The target is an ImmA/IrrE family metallo-endopeptidase from Dermabacteraceae, and the sequence used may be just one of its domains: MECPLPLRTSGRRRRTHHPMTTTSLPDTWTGPTTNQLIDSATDAGLIVCWISPRHPRQAAYAHAGGIIWLRRDLTDAEARSLLAHELGHCYYGDDGPQPPDIEARAWRWAARLLITDGAYAMAERQVGPSVPGLAEHLHVTSEAVAAYQSILRRVA
The binder is a 64-residue miniprotein, and the first template reads: MSKEEKLKQLRKALRKMKKALETGTSAPVQLSIDPDDPDEEIQELLKELRKVAKKQRENNLKVR

Predicted complex (target, then binder):
Amino acid sequence: MECPLPLRTSGRRRRTHHPMTTTSLPDTWTGPTTNQLIDSATDAGLIVCWISPRHPRQAAYAHAGGIIWLRRDLTDAEARSLLAHELGHCYYGDDGPQPPDIEARAWRWAARLLITDGAYAMAERQVGPSVPGLAEHLHVTSEAVAAYQSILRRVA
Amino acid sequence: MSKEEKLKQLRKALRKMKKALETGTSAPVQLSIDPDDPDEEIQELLKELRKVAKKQRENNLKVR
């Protein structure tokens, strides 16, 4: 998986950069934290806006403006997964409403960022292959898990 | 959030991002502001912030 955004891989655990971030991830987690993804977005010149819970969409990316929108009421797993998803749209240059295949492409990009092969294998061994169980265990959304599984199947 | 609080947040973010651009460092910029906010003054500051962010994106692409 190729990522055009610089990843700030400054080691294992990073200090939190803002009060809204939690560190609920297990110590064995090897994927990026929400703070690391925010740092990556900022390094790419993107602005992260935490918007009203009243907004109908949980997240969005405005390519022309360089803004990622995330609702303030998201859990850490939701925020991290949706942020990775919107970064996928940034990677591909997607703008505006997206058809299902473009959404799936962005989720596959996010899944490669969020879920390492080792973490997935351990999680599947521990809790089985069901998407909801894996999502809970891996601290990501079901969309991220489903996308990861689709990559493993690779029908094309 | 009041208009004054939104403007204060935007001005602070703008200063941080301009400094980060000038020093070649990274400064996280997070806002608690709807990008669709109808206030003209807020939109002008958002526009300026986006201009600075665009310059940072251009610089980061050159460094890759």
């Amino acid at each position: 998986m190729e990522c055009p955004l610089p990843l700030r891989t400054s080691g294992r655990r990073r200090r939190t950069h803002h009060p809204m971030t939690t560190t609920s991830l297990p110590d064995t987690w090897t994927g990026p934290t929400t703070n690391q993804l925010i740092d990556s977005a900022t390094d790419a010149g993107l602005i992260v806006c935490w918007i009203s819970p009243r907004h109908p969409r949980q997240a969005a990316y405005a390519h022309a403006g360089g803004i990622i929108w995330l609702r303030r009421d998201l859990t850490d797993a939701e925020a991290r997964s949706l942020l990775a998803h919107e970064l996928g749209h940034c990677y591909y240059g997607d703008d505006g409403p997206q058809p299902p295949d473009i959404e799936a492409r962005a989720w596959r990009w996010a899944a490669r960022l969020l879920i390492t092969d080792g973490a997935y294998a351990m999680a599947e061994r521990q809790v089985g292959p069901s998407v909801p169980g894996l999502a809970e265990h891996l601290h990501v959304t079901s969309e991220a898990v489903a996308a990861y599984q689709s990559i493993l199947r690779r029908v094309a | 959030m009041s208009k004054e609080e939104k403007l204060k947040q935007l001005r602070k973010a703008l200063r941080k991002m301009k400094k980060a651009l000038e020093t070649g460092t990274s400064a996280p910029v997070q806002l608690s502001i709807d990008p669709d906010d109808p206030d003209e003054e807020i939109q002008e500051l958002l526009k300026e912030l986006r201009k600075v962010a665009k310059k940072q994106r251009e610089n980061n692409l050159k460094v890759r």
Every structure and every verdict below comes from a model's prediction; nothing here has been measured in a laboratory.

What happens with tryptophan in place of Gln30, on the binder's first strand? This replacement is predicted to impair binding, so the template stays as it was. Neither the template nor the mutant settles into a placement the model trusts, so no contacts can be compared. Tryptophan is much larger than glutamine and aromatic, but whether that causes the drop can't be read here.

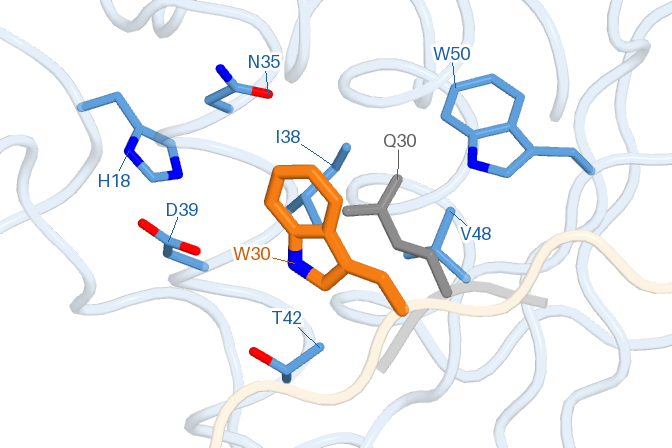
Binder position 30 with tryptophan (orange) in place of Gln30 (gray), near target residues His18, Asn35, Ile38, Asp39, Thr42, Val48 and Trp50 (blue). In every panel, a dashed line is a polar contact in that particular model; some don't hold up in repeat predictions, and the text doesn't count them.

Does histidine in place of Arg57, on the binder's second helix, change anything? It is predicted to be harmless, neither gaining nor losing ground, and the template is kept. The template still has no reliable pose. In the mutant, His57 rests against target Cys3, but with no trusted "before" picture, that contact can't be called a gain.

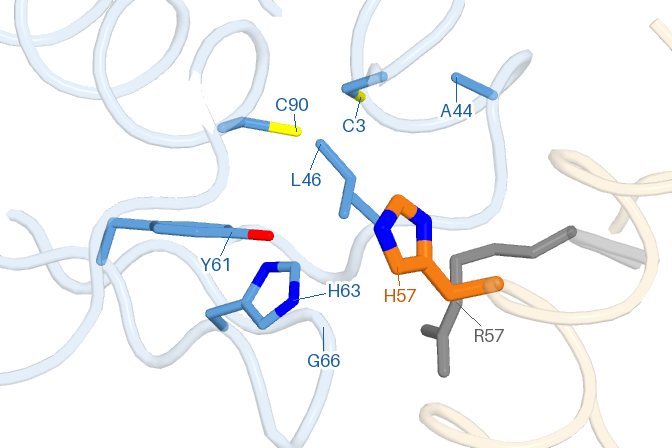
Histidine in place of binder Arg57, with target residues Cys3, Ala44, Leu46, Tyr61, His63, Gly66 and Cys90.

How does the second helix take tyrosine in place of Leu49? The predicted effect is negative, and the template is unchanged. Again there is no dependable pose on either side of the comparison. Tyrosine is bulkier than leucine and carries a polar hydroxyl, yet the model offers no contact that would tie either feature to the result.

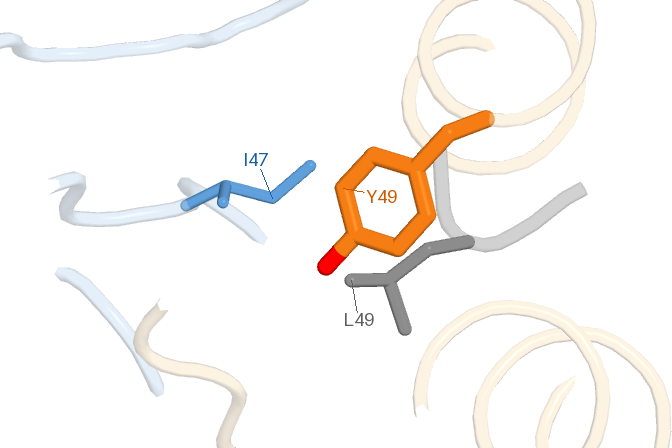
Tyrosine in place of binder Leu49, with target residue Ile47.

What if four residues change together: alanine in place of Val29, isoleucine in place of Leu31, glutamine in place of Ile33, and leucine in place of Pro35? The mutant underperforms the template in silico, and none of the four is carried forward. The first three sit on the first strand and the last in the loop after it. No trustworthy pose exists before or after, so the loss can't be assigned to any one of them.

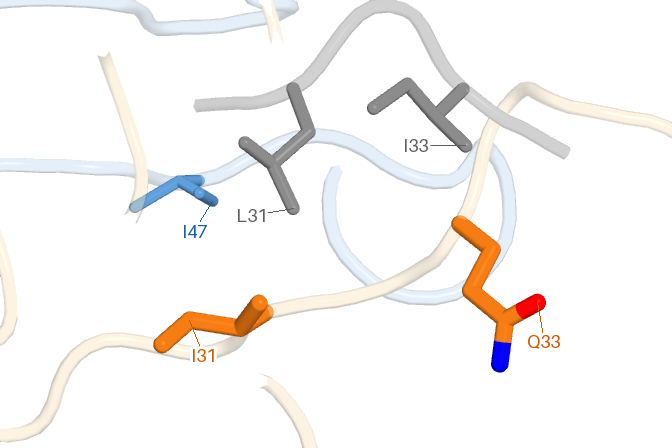
Isoleucine in place of binder Leu31 and glutamine in place of Ile33, near target Ile47, with the old binder laid onto the new pose.

Could threonine in place of Ser2, in the loose start of the binder chain, matter? This mutant outperforms the template in silico and becomes the new template, carrying Thr2 forward. Thr2 itself makes no lasting contact with the target. The replacement adds only a methyl group, and the contacts don't explain why it helps.

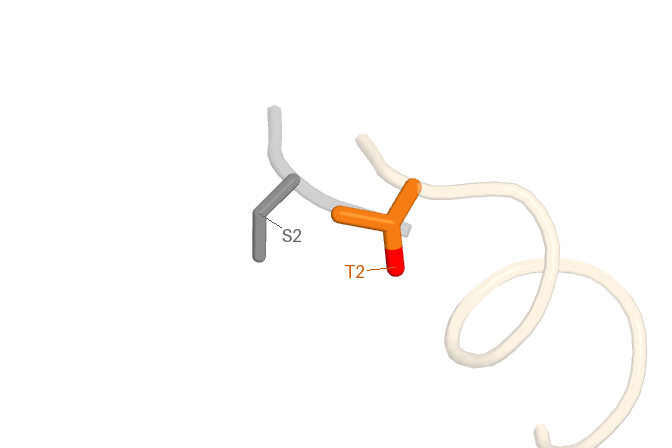
Threonine in place of binder Ser2, with no target residue close enough to be drawn.

What does asparagine do in place of Ser32, on the first strand? The modelled interface deteriorates, and the template holds. The template now has a readable pose, in which Ser32 only grazes target Trp50 and Arg72. With asparagine the model loses its confident placement. Asparagine is larger but, like serine, uncharged, so it brings nothing to pair with the positive Arg72; why it does worse than serine stays open.

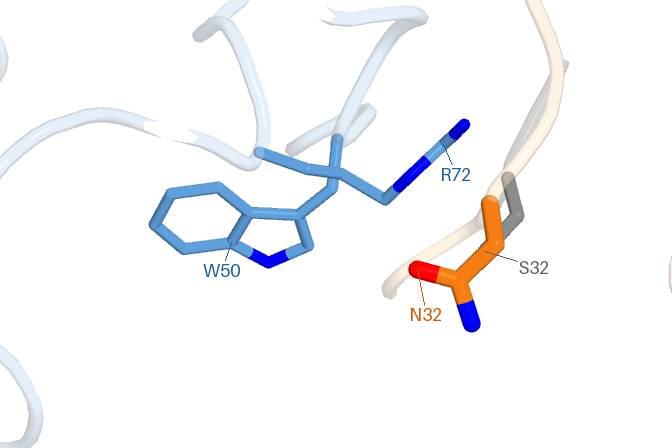
Asparagine in place of binder Ser32, with target residues Trp50 and Arg72.

And a mutant with glutamate in place of Ile33, arginine in place of Lys54, histidine in place of Asn60, and histidine in place of Arg64? Together they are predicted to be strongly harmful, and all four are dropped. In the template, Ile33 lightly touches target Cys49, Trp50, Ile51 and Trp69. The Asn60 side chain hydrogen-bonds to the backbone of target Ala44, Arg64 forms a salt bridge with target Glu2, and Lys54 has no steady contact. The mutant has no reliable pose. A charged glutamate probably suits that mostly greasy patch poorly, though its share of the loss is untested.

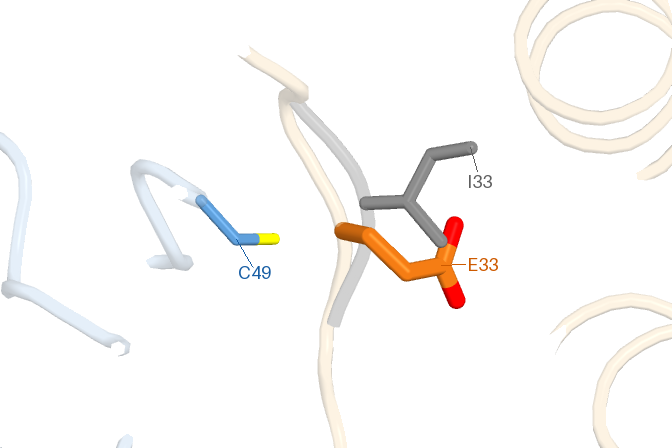
Glutamate in place of binder Ile33, with target residue Cys49.

Now that the template has a readable pose, how does histidine fare in place of Arg57? This time it is predicted to impair binding, and Arg57 stays. Arg57 packs against target Pro4, Gly45 and Leu46, and its side chain hydrogen-bonds to the backbone of Gly65. His57 keeps the packing on Leu46 and bonds instead to the backbone of Ala44. Nearby, binder Gln56 gains packing on Gly45 and Asn60 a bond to the backbone of Asp43. One set of contacts replaces another, and the list alone doesn't show why the balance is negative.

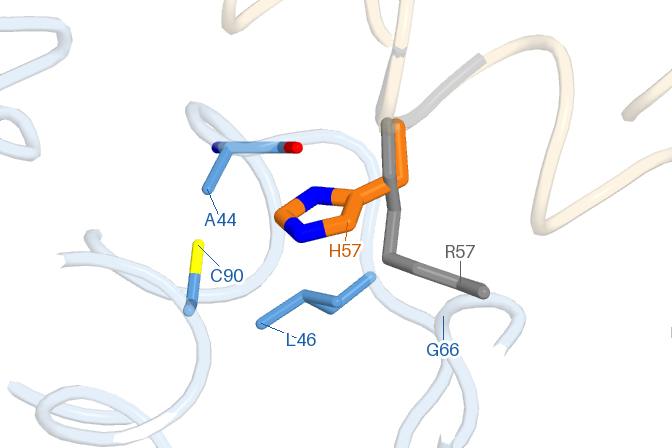
Histidine in place of binder Arg57, with target residues Ala44, Leu46, Gly66 and Cys90 and the old binder laid onto the new pose.

What follows from serine in place of Ala27, glutamate in place of Gln30, lysine in place of Arg50, and methionine in place of Arg57? The modelled interface deteriorates sharply, and the template is retained. Before the change, Ala27 just brushes target Thr42, Gln30 packs on Ile38 and hydrogen-bonds to Trp50, Arg50 lies on Gly65 and Ile67, and Arg57 makes the contacts already described. Afterwards no confident pose remains. Glutamate's charge beside Ile38 and Trp50 may be one weak point, but the four replacements can't be separated.

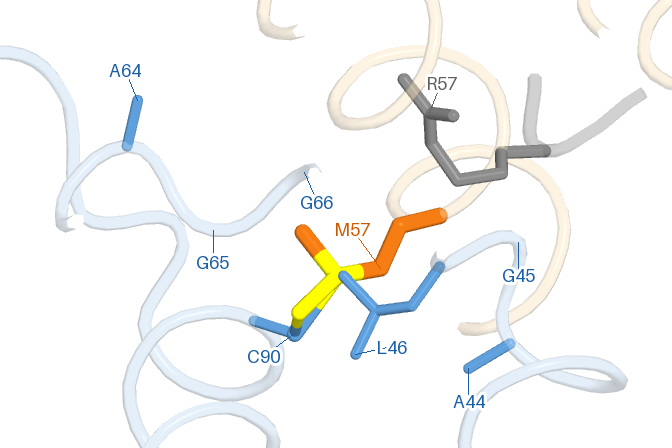
Methionine in place of binder Arg57, with target residues Ala44, Gly45, Leu46, Ala64, Gly65, Gly66 and Cys90.

Can the binder absorb alanine in place of Met17, valine in place of Pro28, phenylalanine in place of Ala53, and isoleucine in place of Leu61? The predicted effect is negative, and the template stands. Met17, on the first helix, and Ala53, on the second, both pack on target Ile47; Pro28 rests on Thr42, and Leu61 on Glu2 and Pro4. The mutant has no dependable pose. Size may matter twice, with alanine too short at 17 and phenylalanine too bulky at 53, but this mutant isolates neither.

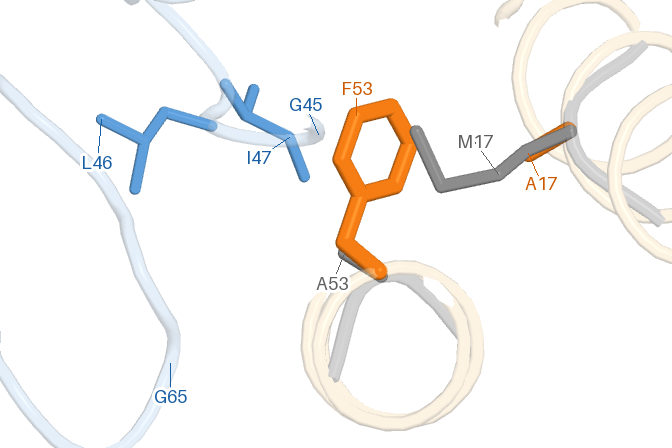
Alanine in place of binder Met17 and phenylalanine in place of Ala53, laid onto the earlier pose, with target residues Gly45, Leu46, Ile47 and Gly65.

Is methionine alone, in place of Ala53, a better fit? It is predicted to be harmful, and Ala53 remains. Met53 actually touches more of the target, adding Thr42, Gly45 and Leu46 to Ile47. Elsewhere, though, binder Pro28 leaves Thr42, Asp34 loses its bond to the backbone of Ser52, and Ser26 bonds to the Asp43 side chain instead of its backbone. Val29 and Pro35 pick up contacts with Thr42 and Cys49. A likely reading is that the longer side chain crowds the helix and disturbs its neighbors.

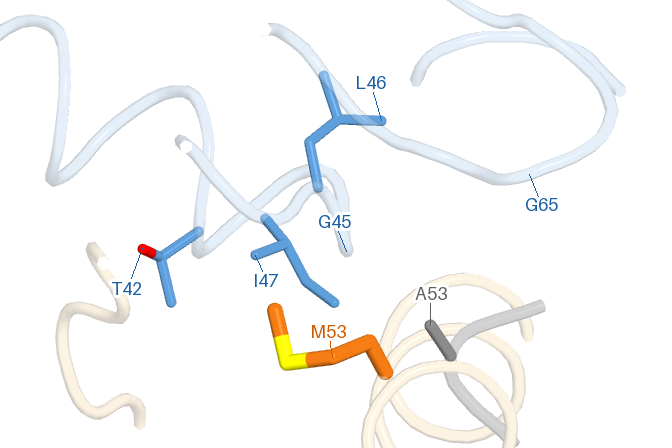
Methionine in place of binder Ala53, with target residues Thr42, Gly45, Leu46, Ile47 and Gly65.

What of arginine in place of Pro28, alanine in place of Leu49, tyrosine in place of Arg57, and leucine in place of Arg64? The mutant underperforms in silico, and the template is unchanged. Arg28 does well locally, keeping Thr42 while adding a hydrogen bond to target Asn35 and a salt bridge with Asp39. But Ala49 hardly reaches Ile47, which Leu49 had packed against, Tyr57 touches only Ala44, and Leu64 gives up the salt bridge with Glu2. The new charge pairing evidently doesn't cover the combined cost, whose main source is unclear.

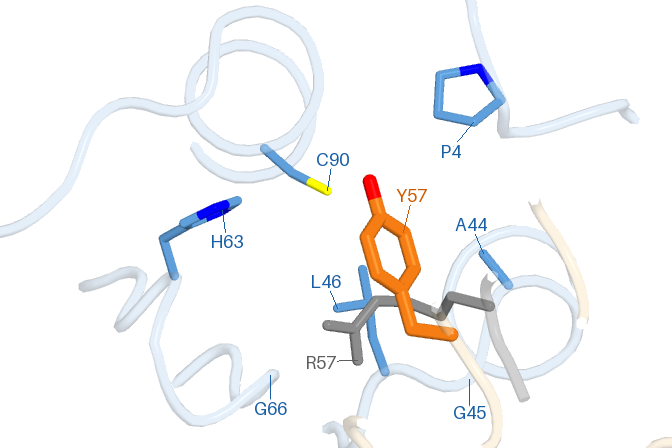
Tyrosine in place of binder Arg57, with target residues Pro4, Ala44, Gly45, Leu46, His63, Gly66 and Cys90.

How about alanine in place of Val29, lysine in place of Pro35, lysine in place of Arg57, and tyrosine in place of Arg64? These are predicted to be very harmful as a set, and none is kept. Val29 packs on target Ile47 while its backbone pairs with that of Val48, and Pro35 sits against Ile51 and Trp69. The mutant's pose is unreliable. Putting lysine's charge against Ile51 and Trp69 is a plausible part of the trouble, but not a proven one.

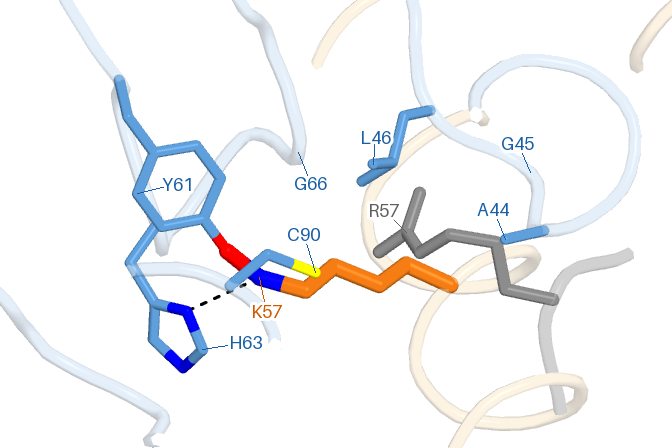
Lysine in place of binder Arg57, with target residues Ala44, Gly45, Leu46, Tyr61, His63, Gly66 and Cys90.

Would isoleucine in place of Val29 fill the space better? It is predicted to impair binding, and valine stays. Ile29 repeats valine's contacts exactly: packing on target Ile47 and the backbone bond with Val48. What disappears lies elsewhere, namely the side-chain bonds from binder Ser26 to the backbone of Asp43 and from Asn60 to the backbone of Ala44. The extra carbon may nudge the binder slightly out of place.

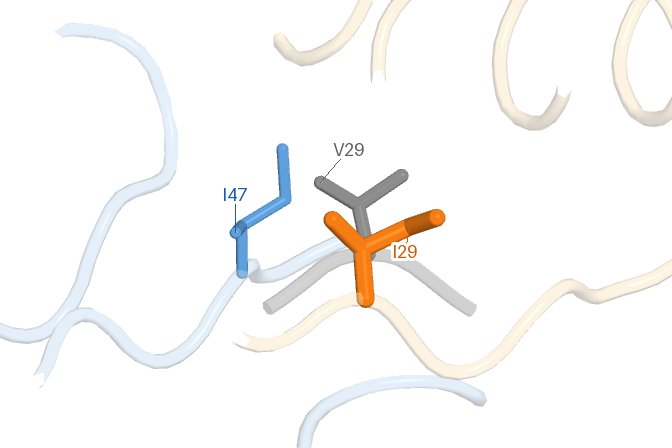
Isoleucine in place of binder Val29, with target residue Ile47.

What do glutamate in place of Thr23, threonine in place of Ser26, glutamate in place of Ser32, and leucine in place of Arg57 do together? The modelled interface improves, and all four enter the template. Glu32 packs on target Arg72 and forms a salt bridge with it, where serine only grazed it. Leu57 packs on Leu46 and His63, giving up the bond to Gly65. Thr26 trades its bond with Asp43 for packing on Gly45, and Glu23 makes no steady contact. The binder also shifts, and the backbone of Ile33 now pairs with that of Trp50. The opposite charges at 32 and Arg72 look like a natural contributor, though the credit can't be divided.

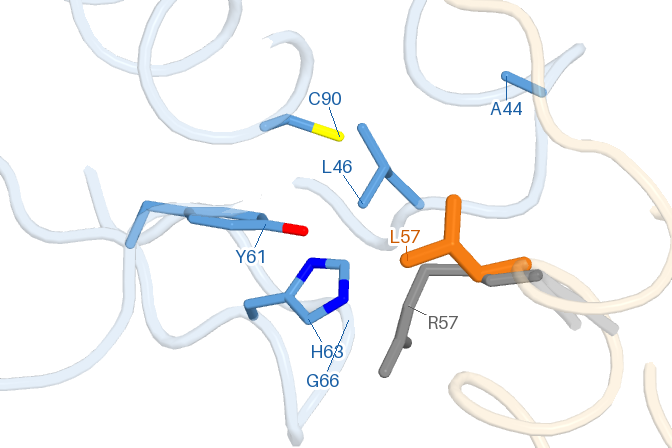
Leucine in place of binder Arg57, with target residues Ala44, Leu46, Tyr61, His63, Gly66 and Cys90 and the old binder laid onto the new pose.

Can proline stand in place of Ala27, in the loop before the first strand? It is predicted to be severely harmful, and alanine is kept. Both residues merely brush target Thr42, so the contacts give no account of so large a drop.

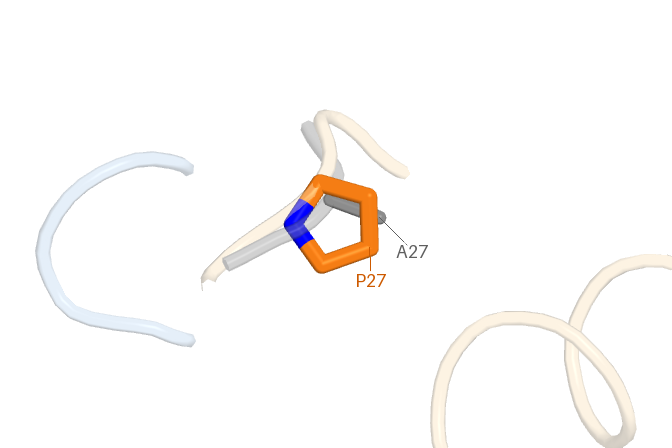
Proline in place of binder Ala27, with no target residue close enough to be drawn.

What does alanine do in place of Arg50, on the second helix? The predicted effect is strongly positive, and the mutant becomes the template with Ala50 in place. Arginine and alanine both pack on target Ile67, but the binder shifts so that its own Leu46 now packs on target Trp69. Gln30's packing on Ile38 and Pro35's on His55 are lost along the way. Removing a bulky, charged side chain from beside greasy Ile67 probably allows a closer fit.

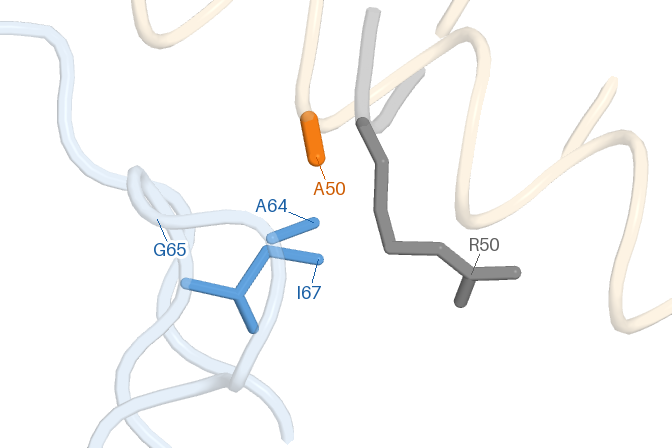
Alanine in place of binder Arg50, with target residues Ala64, Gly65 and Ile67.

Does this altered template accept methionine in place of Ala53? The mutant underperforms by a wide margin in silico, and Ala53 stays. Met53 packs on target Leu46, Ile47, Gly65 and Gly66, against just Ile47 and Gly66 for alanine. Binder Asp34 even gains a salt bridge with target Arg54. Yet binder Leu46 loses Trp69, and Asn60 loses its bond to the backbone of Ala44. Here too, the larger side chain seems to buy local contact at its neighbors' expense.

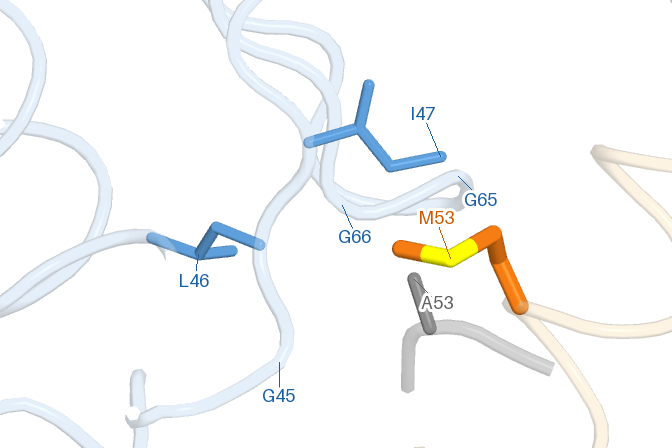
Methionine in place of binder Ala53, with target residues Gly45, Leu46, Ile47, Gly65 and Gly66.

And alanine in place of Met17, asparagine in place of Glu32, proline in place of Glu40, and methionine in place of Ala53? The modelled interface deteriorates, and the template is left alone. Ala17 no longer holds target Ile47, and Asn32 only skims Trp50 and Arg72, without the salt bridge. Position 40 has no steady contact either way, while Met53 packs on Gly45 and Ile47. The pose shifts, costing the backbone pairing of Ile33 with Trp50 and the packing of binder Leu46 on Trp69. Losing the charge pair with Arg72 plausibly hurts, but it is one change among four.

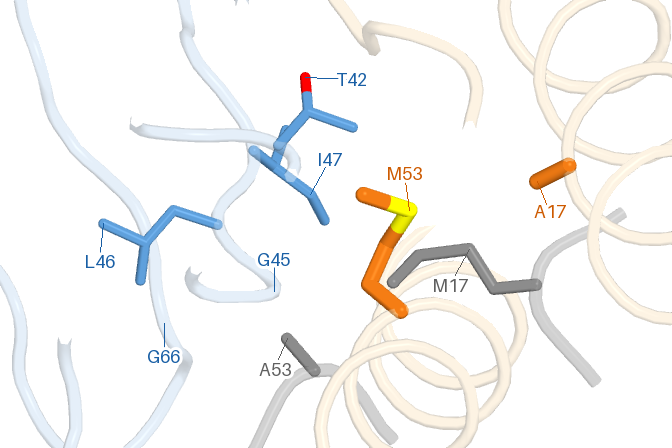
Alanine in place of binder Met17 and methionine in place of Ala53, with target residues Thr42, Gly45, Leu46, Ile47 and Gly66.

The best design overall is therefore the template that gained Ala50. It carries Thr2, Glu23, Thr26, Glu32, Ala50 and Leu57, is predicted to be far better than the starting binder, and has a confident modelled interface: MTKEEKLKQLRKALRKMKKALEEGTTAPVQLEIDPDDPDEEIQELLKELAKVAKKQLENNLKVR

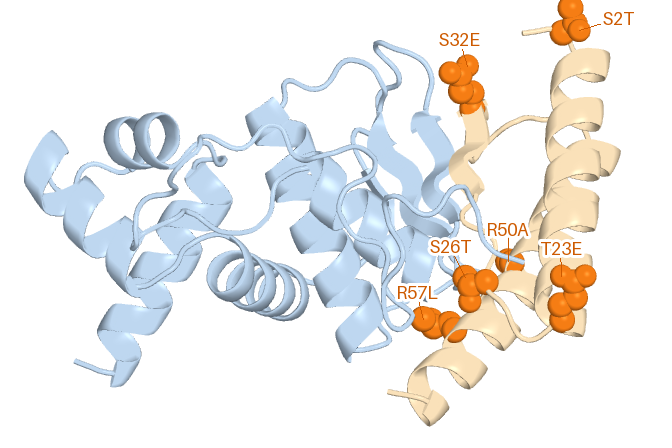
The whole final complex, with the target in pale blue, the binder in pale orange, and the side chains that differ from the start as orange spheres.

What, then, does this target want from a binder? The predictions favor a strand laid along target residues 47 to 50, with greasy side chains at binder positions 29, 31 and 33 reaching Ile47, Cys49 and Trp69. Valine suits 29, since isoleucine alone does worse. Polar or charged residues at 33 appear only in losing groups. Between these, Gln30 bonds to Trp50, and tryptophan there is disfavored. An acidic residue at 32 has Arg72 to pair with, a sensible choice although it was never tested alone.

On the second helix, the predictions favor leucine at 46 and 49, against Trp69 and Ile47, and small alanines at 50 and 53, where the helix lies close to Ile67, Ile47 and Gly66. Alanine at 50 has the clearest support. Methionine at 53 is disfavored on both templates that tried it alone, despite its added contacts. Leucine at 57 comes from a winning group, so its own worth is uncertain. Met17, on the first helix, also covers Ile47, and shortening it features only in losing groups.

In the loops, Ala27 is best left alone, as proline there is strongly disfavored, and Pro35 sits well against Ile51 and Trp69. Arg64 is less settled: in the final model it lies near target Arg12, a like charge, but its replacements were only tried in losing groups. Above all, the predictions advise against bulk where the helix sits close, against charge facing the greasy patch, and against judging a replacement by its own new contacts while its neighbors lose theirs.